# Fitting a minibinder to a bacterial radical activating enzyme protein

The binder covers a largely helical surface of its target, a bacterial radical activating enzyme protein, where hydrophobic side chains are bordered by charged ones. All structures and binding effects here are computed rather than measured, and may be mistaken.

Target sequence: MVPIPGLDFGVDIKLMKDIIEDVNKIYGLDHKQVNSMGDSVRERIYALAAIQGSQFIGKKISDAILKVVIRDVAKRVLAKQTKWFPILGQAISASVSYYFMKKIGDEHIAKCEKVVKELL

Starting binder: ESILERMEKRLERMLKEIARLQAEVQEAEAEVEEAEGEEEEKAKRKKLANLIIALTKAYLNYNMALAAYETLRRPFEFFRRLRNQ

This is the structural model for those sequences.
């Protein structure tokens, strides 16, 4: 078995989508919040999100968008590894799924923080 | 904040289930060592394998819930720091 084929085994897509949407909501950057703002603030948020390279800020999180981001992260991680994790007892996918979920979440949070700081 | 407390309680319940499964695996390992004959050993090894699969799934679920909890804590901490300005 490939280590993480599309990350379906190691990443719960629905859980990850819910986490990203909740993070957006807490920062005030989910789709509804951004679209309820005045036009100039909304356009500034989208410009800041583009500068940060965010695929998530101000958007509805679709499975397709999330899978693209997961594949991009997986490609970067797999390109660095020549060996798989040595596993004794616990499944290798448990450690890898934790790592990927944390990496995706942390990168999104960093981008959200930068956008919010620019608006303050 | 009540969201984080609910997640903490869920994590605690998941750790209790992992501990229960670990004990069942240990018991099943002893049953394999005590098995008499090839047929009994085969049956006990099948039971052990199923328990290891269950324990592995429990660890997977716990790790995902932990990642979710740690991720959602950070935005709350960010705004708490801003209020101290």
């Amino acid at each position: 078995m490939v280590p993480i084929p599309g990350l379906d085994f190691g990443v719960d897509i629905k859980l990850m989508k819910d986490i990203i949407e909740d993070v957006n909501k807490i920062y005030g950057l989910d789709h509804k919040q951004v679209n309820s703002m005045g036009d100039s603030v909304r356009e500034r948020i989208y410009a800041l999100a583009a500068i940060q390279g965010s695929q998530f800020i101000g958007k509805k999180i679709s499975d397709a968008i999330l899978k693209v981001v997961i594949r991009d992260v997986a490609k970067r991680v797999l390109a660095k590894q020549t060996k798989w994790f040595p596993i004794l007892g616990q499944a290798i996918s448990a450690s890898v799924s934790y790592y990927f979920m944390k990496k995706i979440g942390d990168e999104h949070i960093a981008k959200c923080e930068k956008v919010v700081k620019e608006l303050l | 904040e009540s969201i984080l407390e609910r997640m903490e309680k869920r994590l605690e319940r998941m750790l209790k289930e992992i501990a229960r499964l670990q004990a069942e695996v240990q018991e099943a390992e002893a049953e394999v060592e005590e098995a008499e004959g090839e047929e009994e050993e085969k049956a006990k090894r099948k039971k052990l394998a199923n328990l290891i699969i269950a324990l592995t799934k429990a660890y997977l679920n716990y790790n995902m819930a932990l990642a979710a909890y740690e991720t959602l804590r950070r935005p709350f901490e960010f705004f708490r720091r801003l209020r101290n300005q």

The binder's second helix lies across target residues Ile19, Val23, Ile26 and Tyr27 on one side, and Ala94 through Lys117 on the other. Each round is compared with the reference, the best design so far. Changes always refer to the binder.

## Round 1: p.Ala68Met

Adding p.Ala68Met to the binder is predicted to weaken binding. Binder Ala68 sits against target Ile19, and with methionine there the complex has no reliable placement. The longer side chain may not fit, so alanine stays.

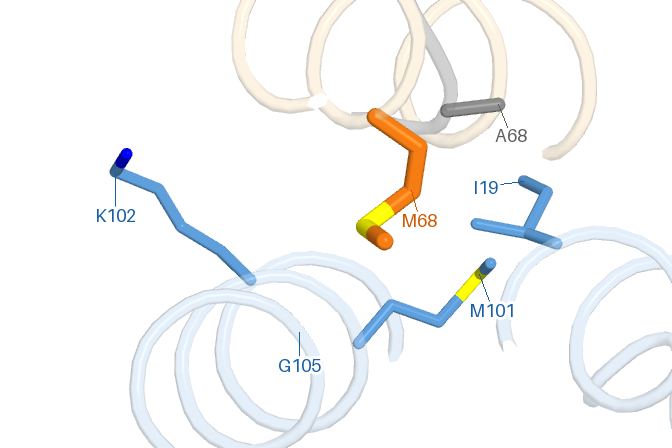
The p.Ala68Met site near target Ile19 and Met101, with the old side chain gray, the new one orange and target residues blue. These views use one predicted model apiece and draw its polar contacts as dashes; some don't hold up in repeat predictions, and the text doesn't count them.

## Round 2: p.Tyr59Phe/p.Met64Glu

Once p.Tyr59Phe/p.Met64Glu is introduced, the modelled interaction weakens. Binder Tyr59 has no consistent target contact, while Met64 touches target Val11, Asp12 and Met101. Glutamate could repel Asp12, but the variant's placement is uncertain and neither change is tested alone. Both are dropped.

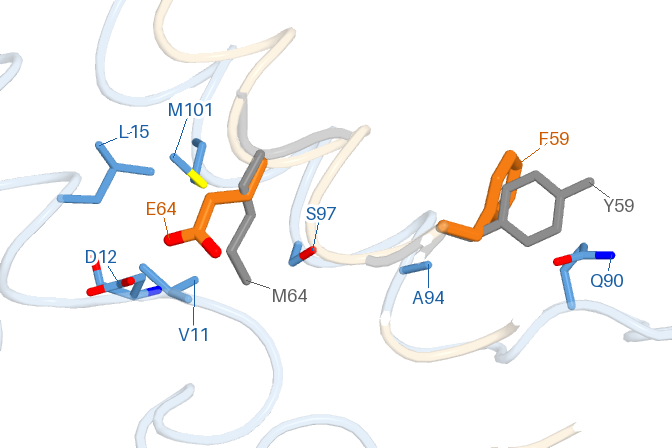
The p.Tyr59Phe/p.Met64Glu variant laid onto the earlier pose, near target Asp12, Ala94 and Met101.

## Round 3: p.Pro75Val

The p.Pro75Val substitution reduces predicted affinity. Binder Pro75 nestles against target Val23, Ile26 and Tyr27, and valine yields no dependable binding arrangement. Since valine is also nonpolar, proline's ring shape or backbone constraint may be what matters. Proline is kept.

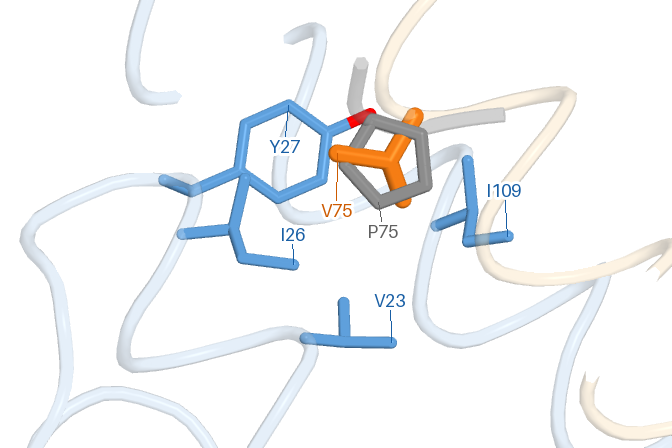
The p.Pro75Val site beside target Val23, Ile26 and Tyr27.

## Round 4: p.Met64Thr/p.Glu70Val

Variant p.Met64Thr/p.Glu70Val shows a loss in computed affinity. Threonine has less reach than methionine toward target Met101, and valine cannot reproduce binder Glu70's hydrogen bond to target Tyr98. Either could contribute, but no convincing complex emerges. The reference stands.

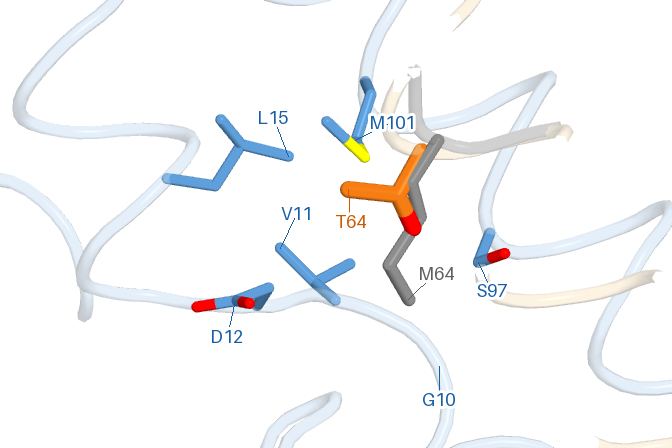
The p.Met64Thr change laid onto the earlier pose, near target Val11, Asp12 and Met101.

## Round 5: p.Pro75Asn

With p.Pro75Asn in place, predicted binding falls. The binder again lacks a reliable position. Asparagine gives up the ring and offers a polar amide to the target's hydrophobic Val23 and Ile26, probably a poor exchange. It is not kept.

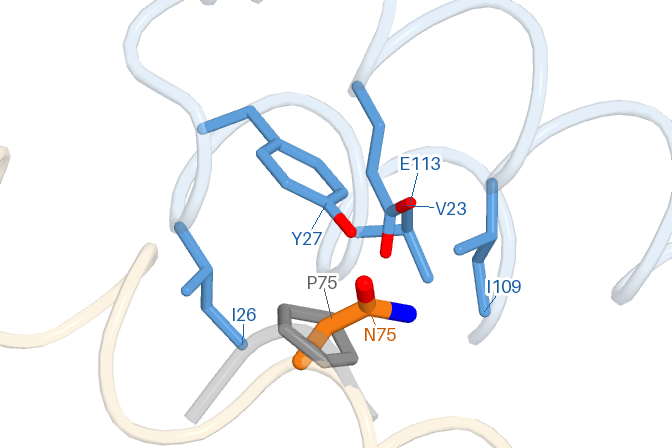
The p.Pro75Asn variant laid onto the earlier pose, by target Val23, Ile26 and Tyr27.

## Round 6: p.Thr71Ile

Against the reference, p.Thr71Ile comes out far better in predicted binding. Binder Thr71 touches target Ile19 and Gly105; isoleucine keeps both and reaches Lys102. Elsewhere, binder Phe79 gains target Val116, while binder Ala67 loses Lys102.

Glycine has no side chain, so it leaves room on the target helix. Isoleucine plausibly fills that space better, without burying threonine's hydroxyl. This becomes the reference.

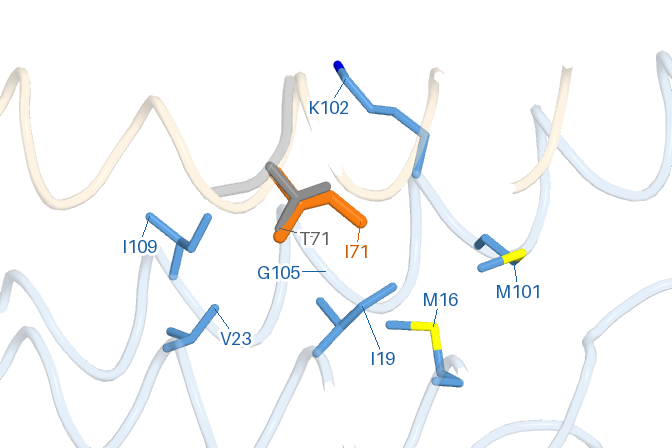
The p.Thr71Ile site among target Ile19, Lys102 and Gly105.

## Round 7: p.Met64Arg

Adding p.Met64Arg should make binding tighter, by prediction. Arginine preserves methionine's contacts with target Asp12 and Met101 and adds a hydrogen bond to the backbone of Gly10. Binder Ala68 picks up target Leu15, though binder Leu72 and Phe79 lose target Val23 and Val116, respectively.

Arginine seems suited to this loop edge: its stem packs while its tip donates a hydrogen bond. The change is carried forward.

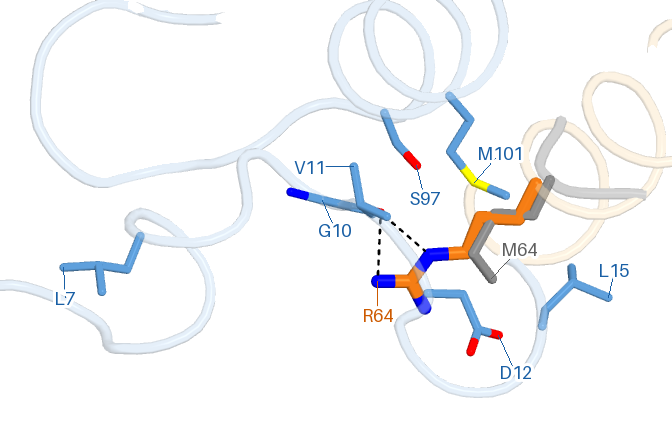
The p.Met64Arg site near target Gly10, Asp12 and Met101.

## Round 8: p.Phe78Arg

Once p.Phe78Arg is introduced, the predicted interaction weakens sharply. Binder Phe78 lies against target Tyr27, Glu113, Val116 and Lys117, whereas the arginine variant cannot be placed with confidence. A possible charge pairing with Glu113 apparently cannot replace the ring's packing. Phenylalanine stays.

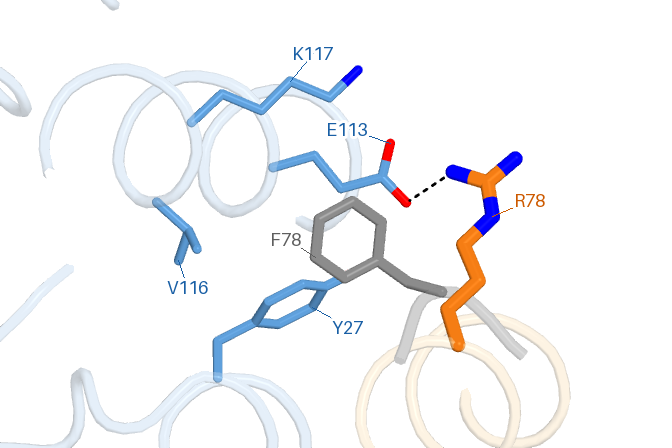
The p.Phe78Arg site among target Tyr27, Glu113, Val116 and Lys117.

## Round 9: p.Leu72Phe

The p.Leu72Phe substitution greatly reduces modelled affinity. Binder Leu72 touches target Asp22, and phenylalanine extends this to Ile19 and Val23. Binder Pro75 gains target Ile109, while binder Ala68 loses target Leu15.

These contacts do not explain so large a drop, although a rigid ring might crowd the interface. Leucine is retained.

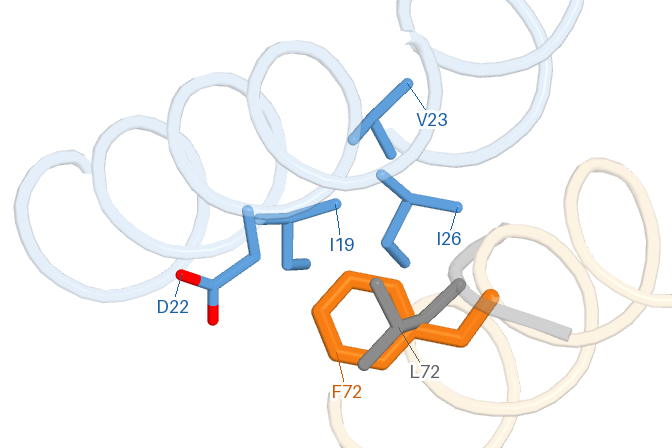
The p.Leu72Phe site facing target Ile19, Asp22 and Val23.

## Round 10: p.Pro75Ala

Variant p.Pro75Ala gives a loss in predicted affinity. Alanine keeps target Ile26 and Tyr27 but trades Val23 for Ile109. Binder Arg74 adds packing against target Asp106, and binder Phe78 loses target Val116. Together with valine and asparagine, this suggests that proline's particular geometry counts, and it stays.

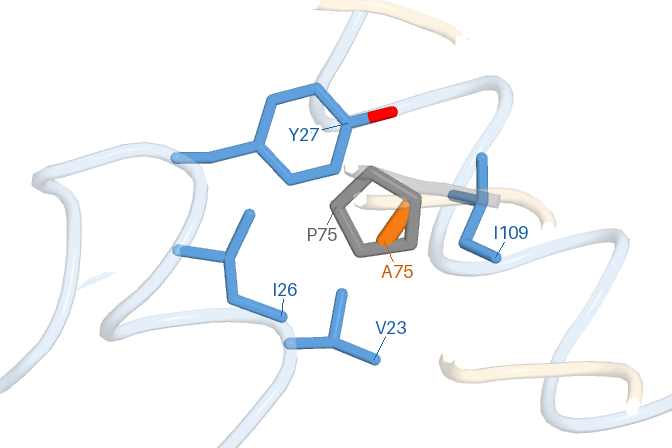
The p.Pro75Ala site near target Val23, Ile26, Tyr27 and Ile109.

## Round 11: p.Arg64Phe

With p.Arg64Phe in place, computed binding falls. Phenylalanine keeps target Asp12 and Met101 and adds Leu15 and Ser97, but forfeits the hydrogen bond to Gly10. Binder Leu72 regains target Val23, while binder Ala68 loses Leu15. The polar anchor seems worth more than extra packing, so arginine remains.

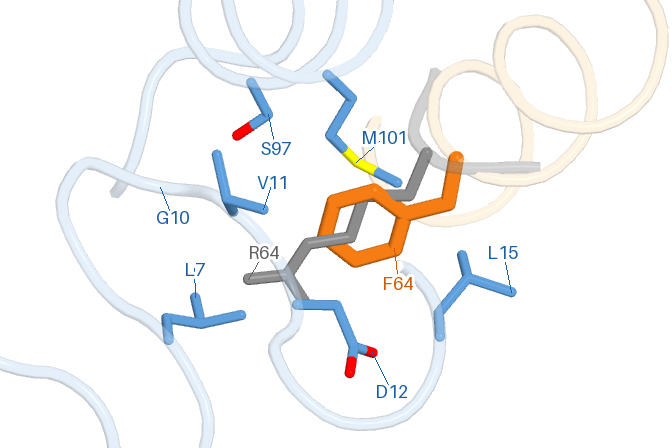
The p.Arg64Phe site near target Gly10, Asp12, Leu15, Ser97 and Met101.

## Round 12: p.Asn63Met

Compared with the reference, p.Asn63Met is predicted to bind better. Binder Asn63 touches target Ala94 and Tyr98 and now also hydrogen-bonds to Ala94's backbone. Methionine surrenders that bond but keeps both neighbors, and binder Arg64 gains a hydrogen bond to target Ser97.

A flexible nonpolar chain may suit this methyl group and aromatic ring better than an amide does. The change joins the reference.

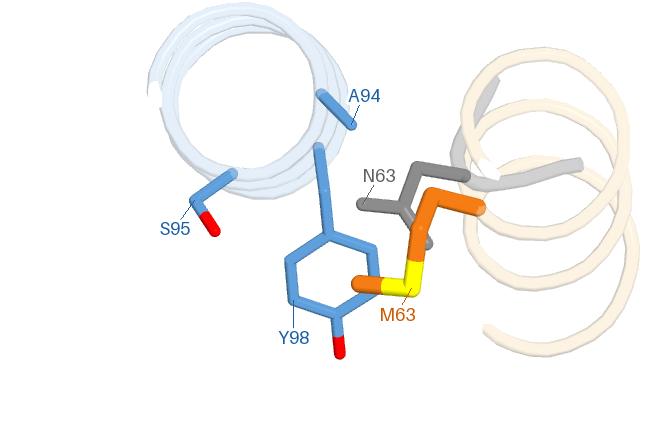
The p.Asn63Met site beside target Ala94 and Tyr98.

## Round 13: p.Phe78Asn

Adding p.Phe78Asn is expected to make binding much weaker. Asparagine hydrogen-bonds to target Glu113 but loses phenylalanine's packing, including against Tyr27, Val116 and Lys117. Binder Leu82 also loses target Leu120, while binder Pro75 gains target Ile109. An exposed hydrogen bond looks like poor compensation for the ring, and the reference stands.

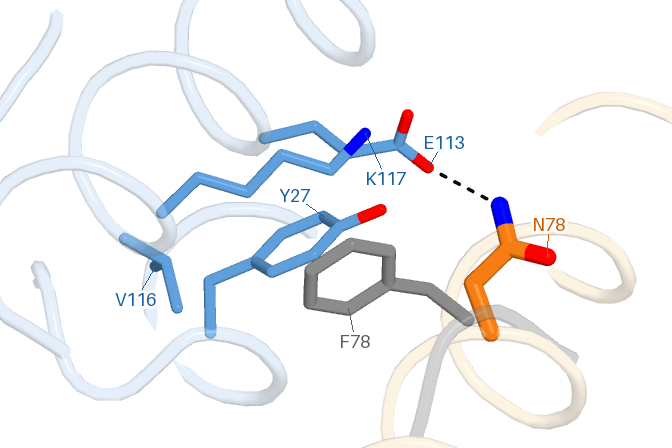
The p.Phe78Asn site near target Tyr27, Glu113, Val116 and Lys117.

## Round 14: p.Arg74Ala

Once p.Arg74Ala is introduced, the modelled interaction persists about unaltered. Alanine still touches target Ile109 but loses arginine's salt bridge to Asp106. Binder Ile71 gains Ile109, binder Leu72 swaps target Ile19 for Ile26, and binder Pro75 loses target Val23.

The salt bridge may contribute little, as is common where water competes for the charges. With no clear gain, arginine stays.

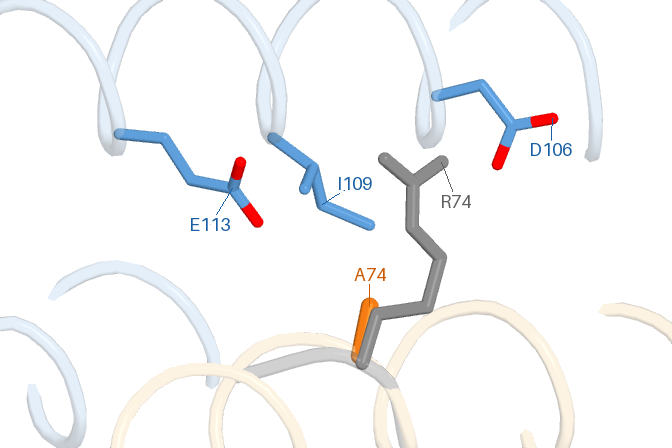
The p.Arg74Ala site by target Asp106 and Ile109.

## Round 15: p.Phe79Met

The p.Phe79Met substitution is roughly neutral for predicted affinity. Methionine keeps target Ile26 and Tyr27 and loses Val116, while binder Pro75 gains target Ile109. Hydrophobic bulk seems sufficient here, even without a ring. The reference keeps phenylalanine.

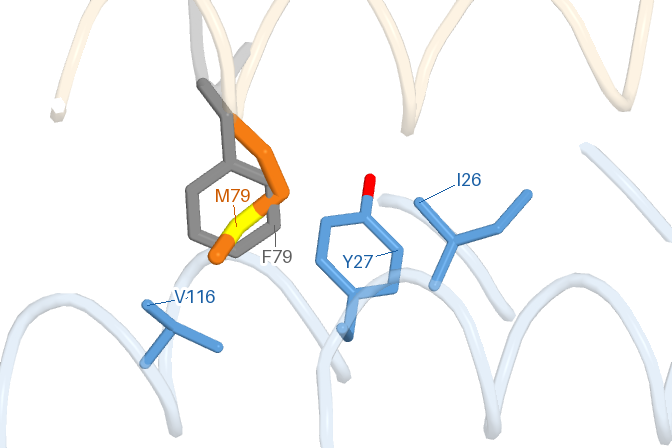
The p.Phe79Met site against target Ile26, Tyr27 and Val116.

## Round 16: p.Glu1Asn/p.Ala65Tyr

Variant p.Glu1Asn/p.Ala65Tyr shows a gain in predicted affinity. Binder position 1 has no lasting target contact before or after. At position 65, tyrosine reaches target Leu15, where alanine makes no consistent contact, although binder Arg64 loses its bond to target Ser97.

Covering Leu15 with a ring is a plausible explanation, but the changes are not tested separately. Both are carried forward.

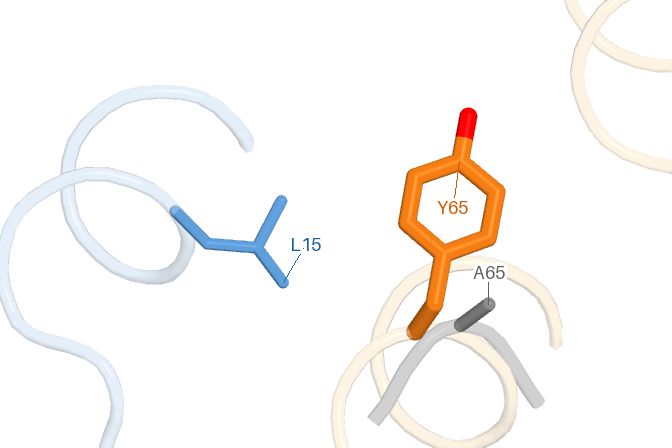
The p.Ala65Tyr site beside target Leu15.

## Round 17: p.Met63Ile/p.Pro75Phe

With p.Met63Ile/p.Pro75Phe in place, predicted binding falls steeply. No trustworthy complex emerges. Branched isoleucine may fit target Ala94 and Tyr98 less well than methionine, and phenylalanine may crowd proline's place against Val23, Ile26 and Tyr27. Earlier rounds make position 75 suspect, but the effects cannot be separated. Neither change is kept.

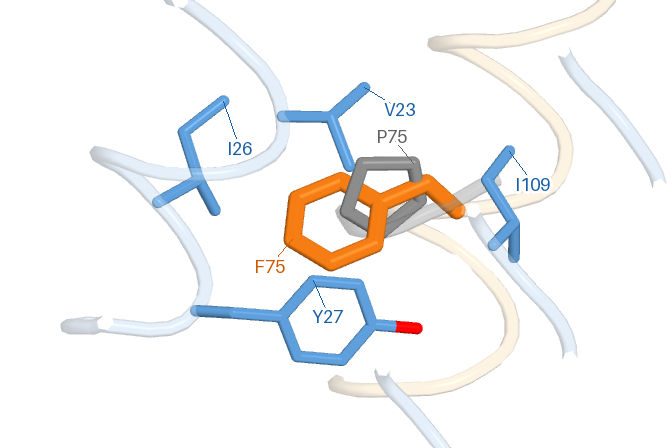
The p.Pro75Phe change near target Val23, Ile26 and Tyr27.

## Round 18: p.Phe78Asn

Tried against the updated reference, p.Phe78Asn is again far worse in computed binding. Asparagine touches and hydrogen-bonds to target Glu113, but leaves Tyr27, Val116 and Lys117 without the ring's contacts. The repeat supports the value of broad packing here, and phenylalanine stays.

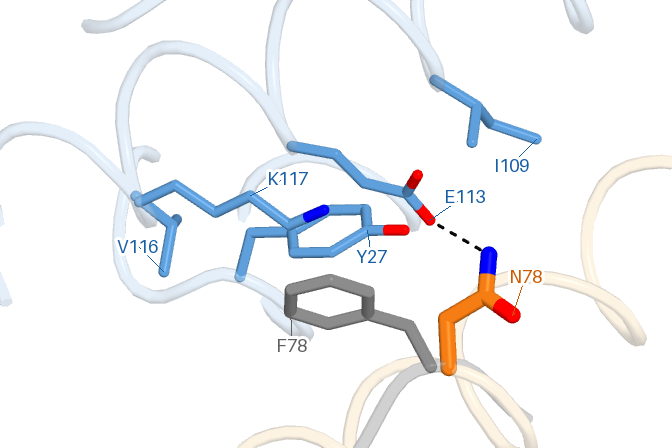
The p.Phe78Asn site among target Tyr27, Glu113, Val116 and Lys117.

## The resulting design

The best design is the one from round 16, carrying p.Glu1Asn/p.Asn63Met/p.Met64Arg/p.Ala65Tyr/p.Thr71Ile. It is predicted to bind far better than the starting design, with a confidently modelled interface.

Final binder: NSILERMEKRLERMLKEIARLQAEVQEAEAEVEEAEGEEEEKAKRKKLANLIIALTKAYLNYMRYLAAYEILRRPFEFFRRLRNQ

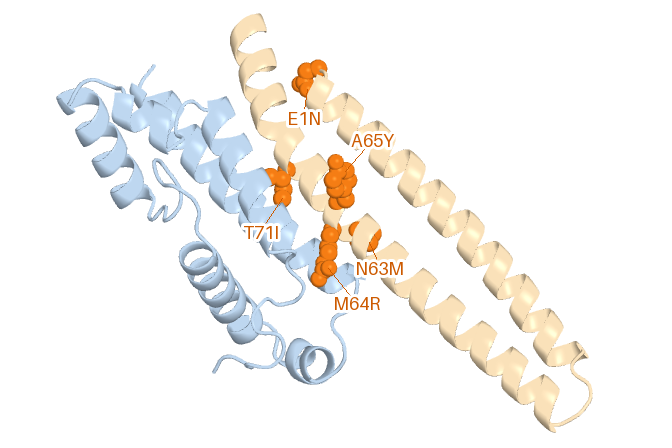
The whole final complex, with the target pale blue, the binder pale orange and side chains that differ from the start as orange spheres.

## What this target wants from a binder

The predictions favor a helix with well-fitted nonpolar side chains. Binder position 71 prefers isoleucine to threonine between target Ile19 and Gly105, the clearest improvement. Position 75 favors proline against target Val23, Ile26 and Tyr27 over every replacement tried. Position 78 favors phenylalanine across target Tyr27, Glu113, Val116 and Lys117.

Toward the other end of the interface, the models favor methionine at binder position 63, against target Ala94 and Tyr98, and arginine at 64, bonding to the target's Gly10 backbone. Tyrosine at 65 may help by covering target Leu15, though it is only tested in a pair. Binder positions 74 and 79 look more forgiving, accepting alanine and methionine, respectively.

The predictions argue against enlarging binder Ala68 to methionine or Leu72 to phenylalanine, replacing Pro75, putting a polar residue at 78, or trading Arg64 for phenylalanine. On this surface, a longer list of contacts need not mean tighter predicted binding.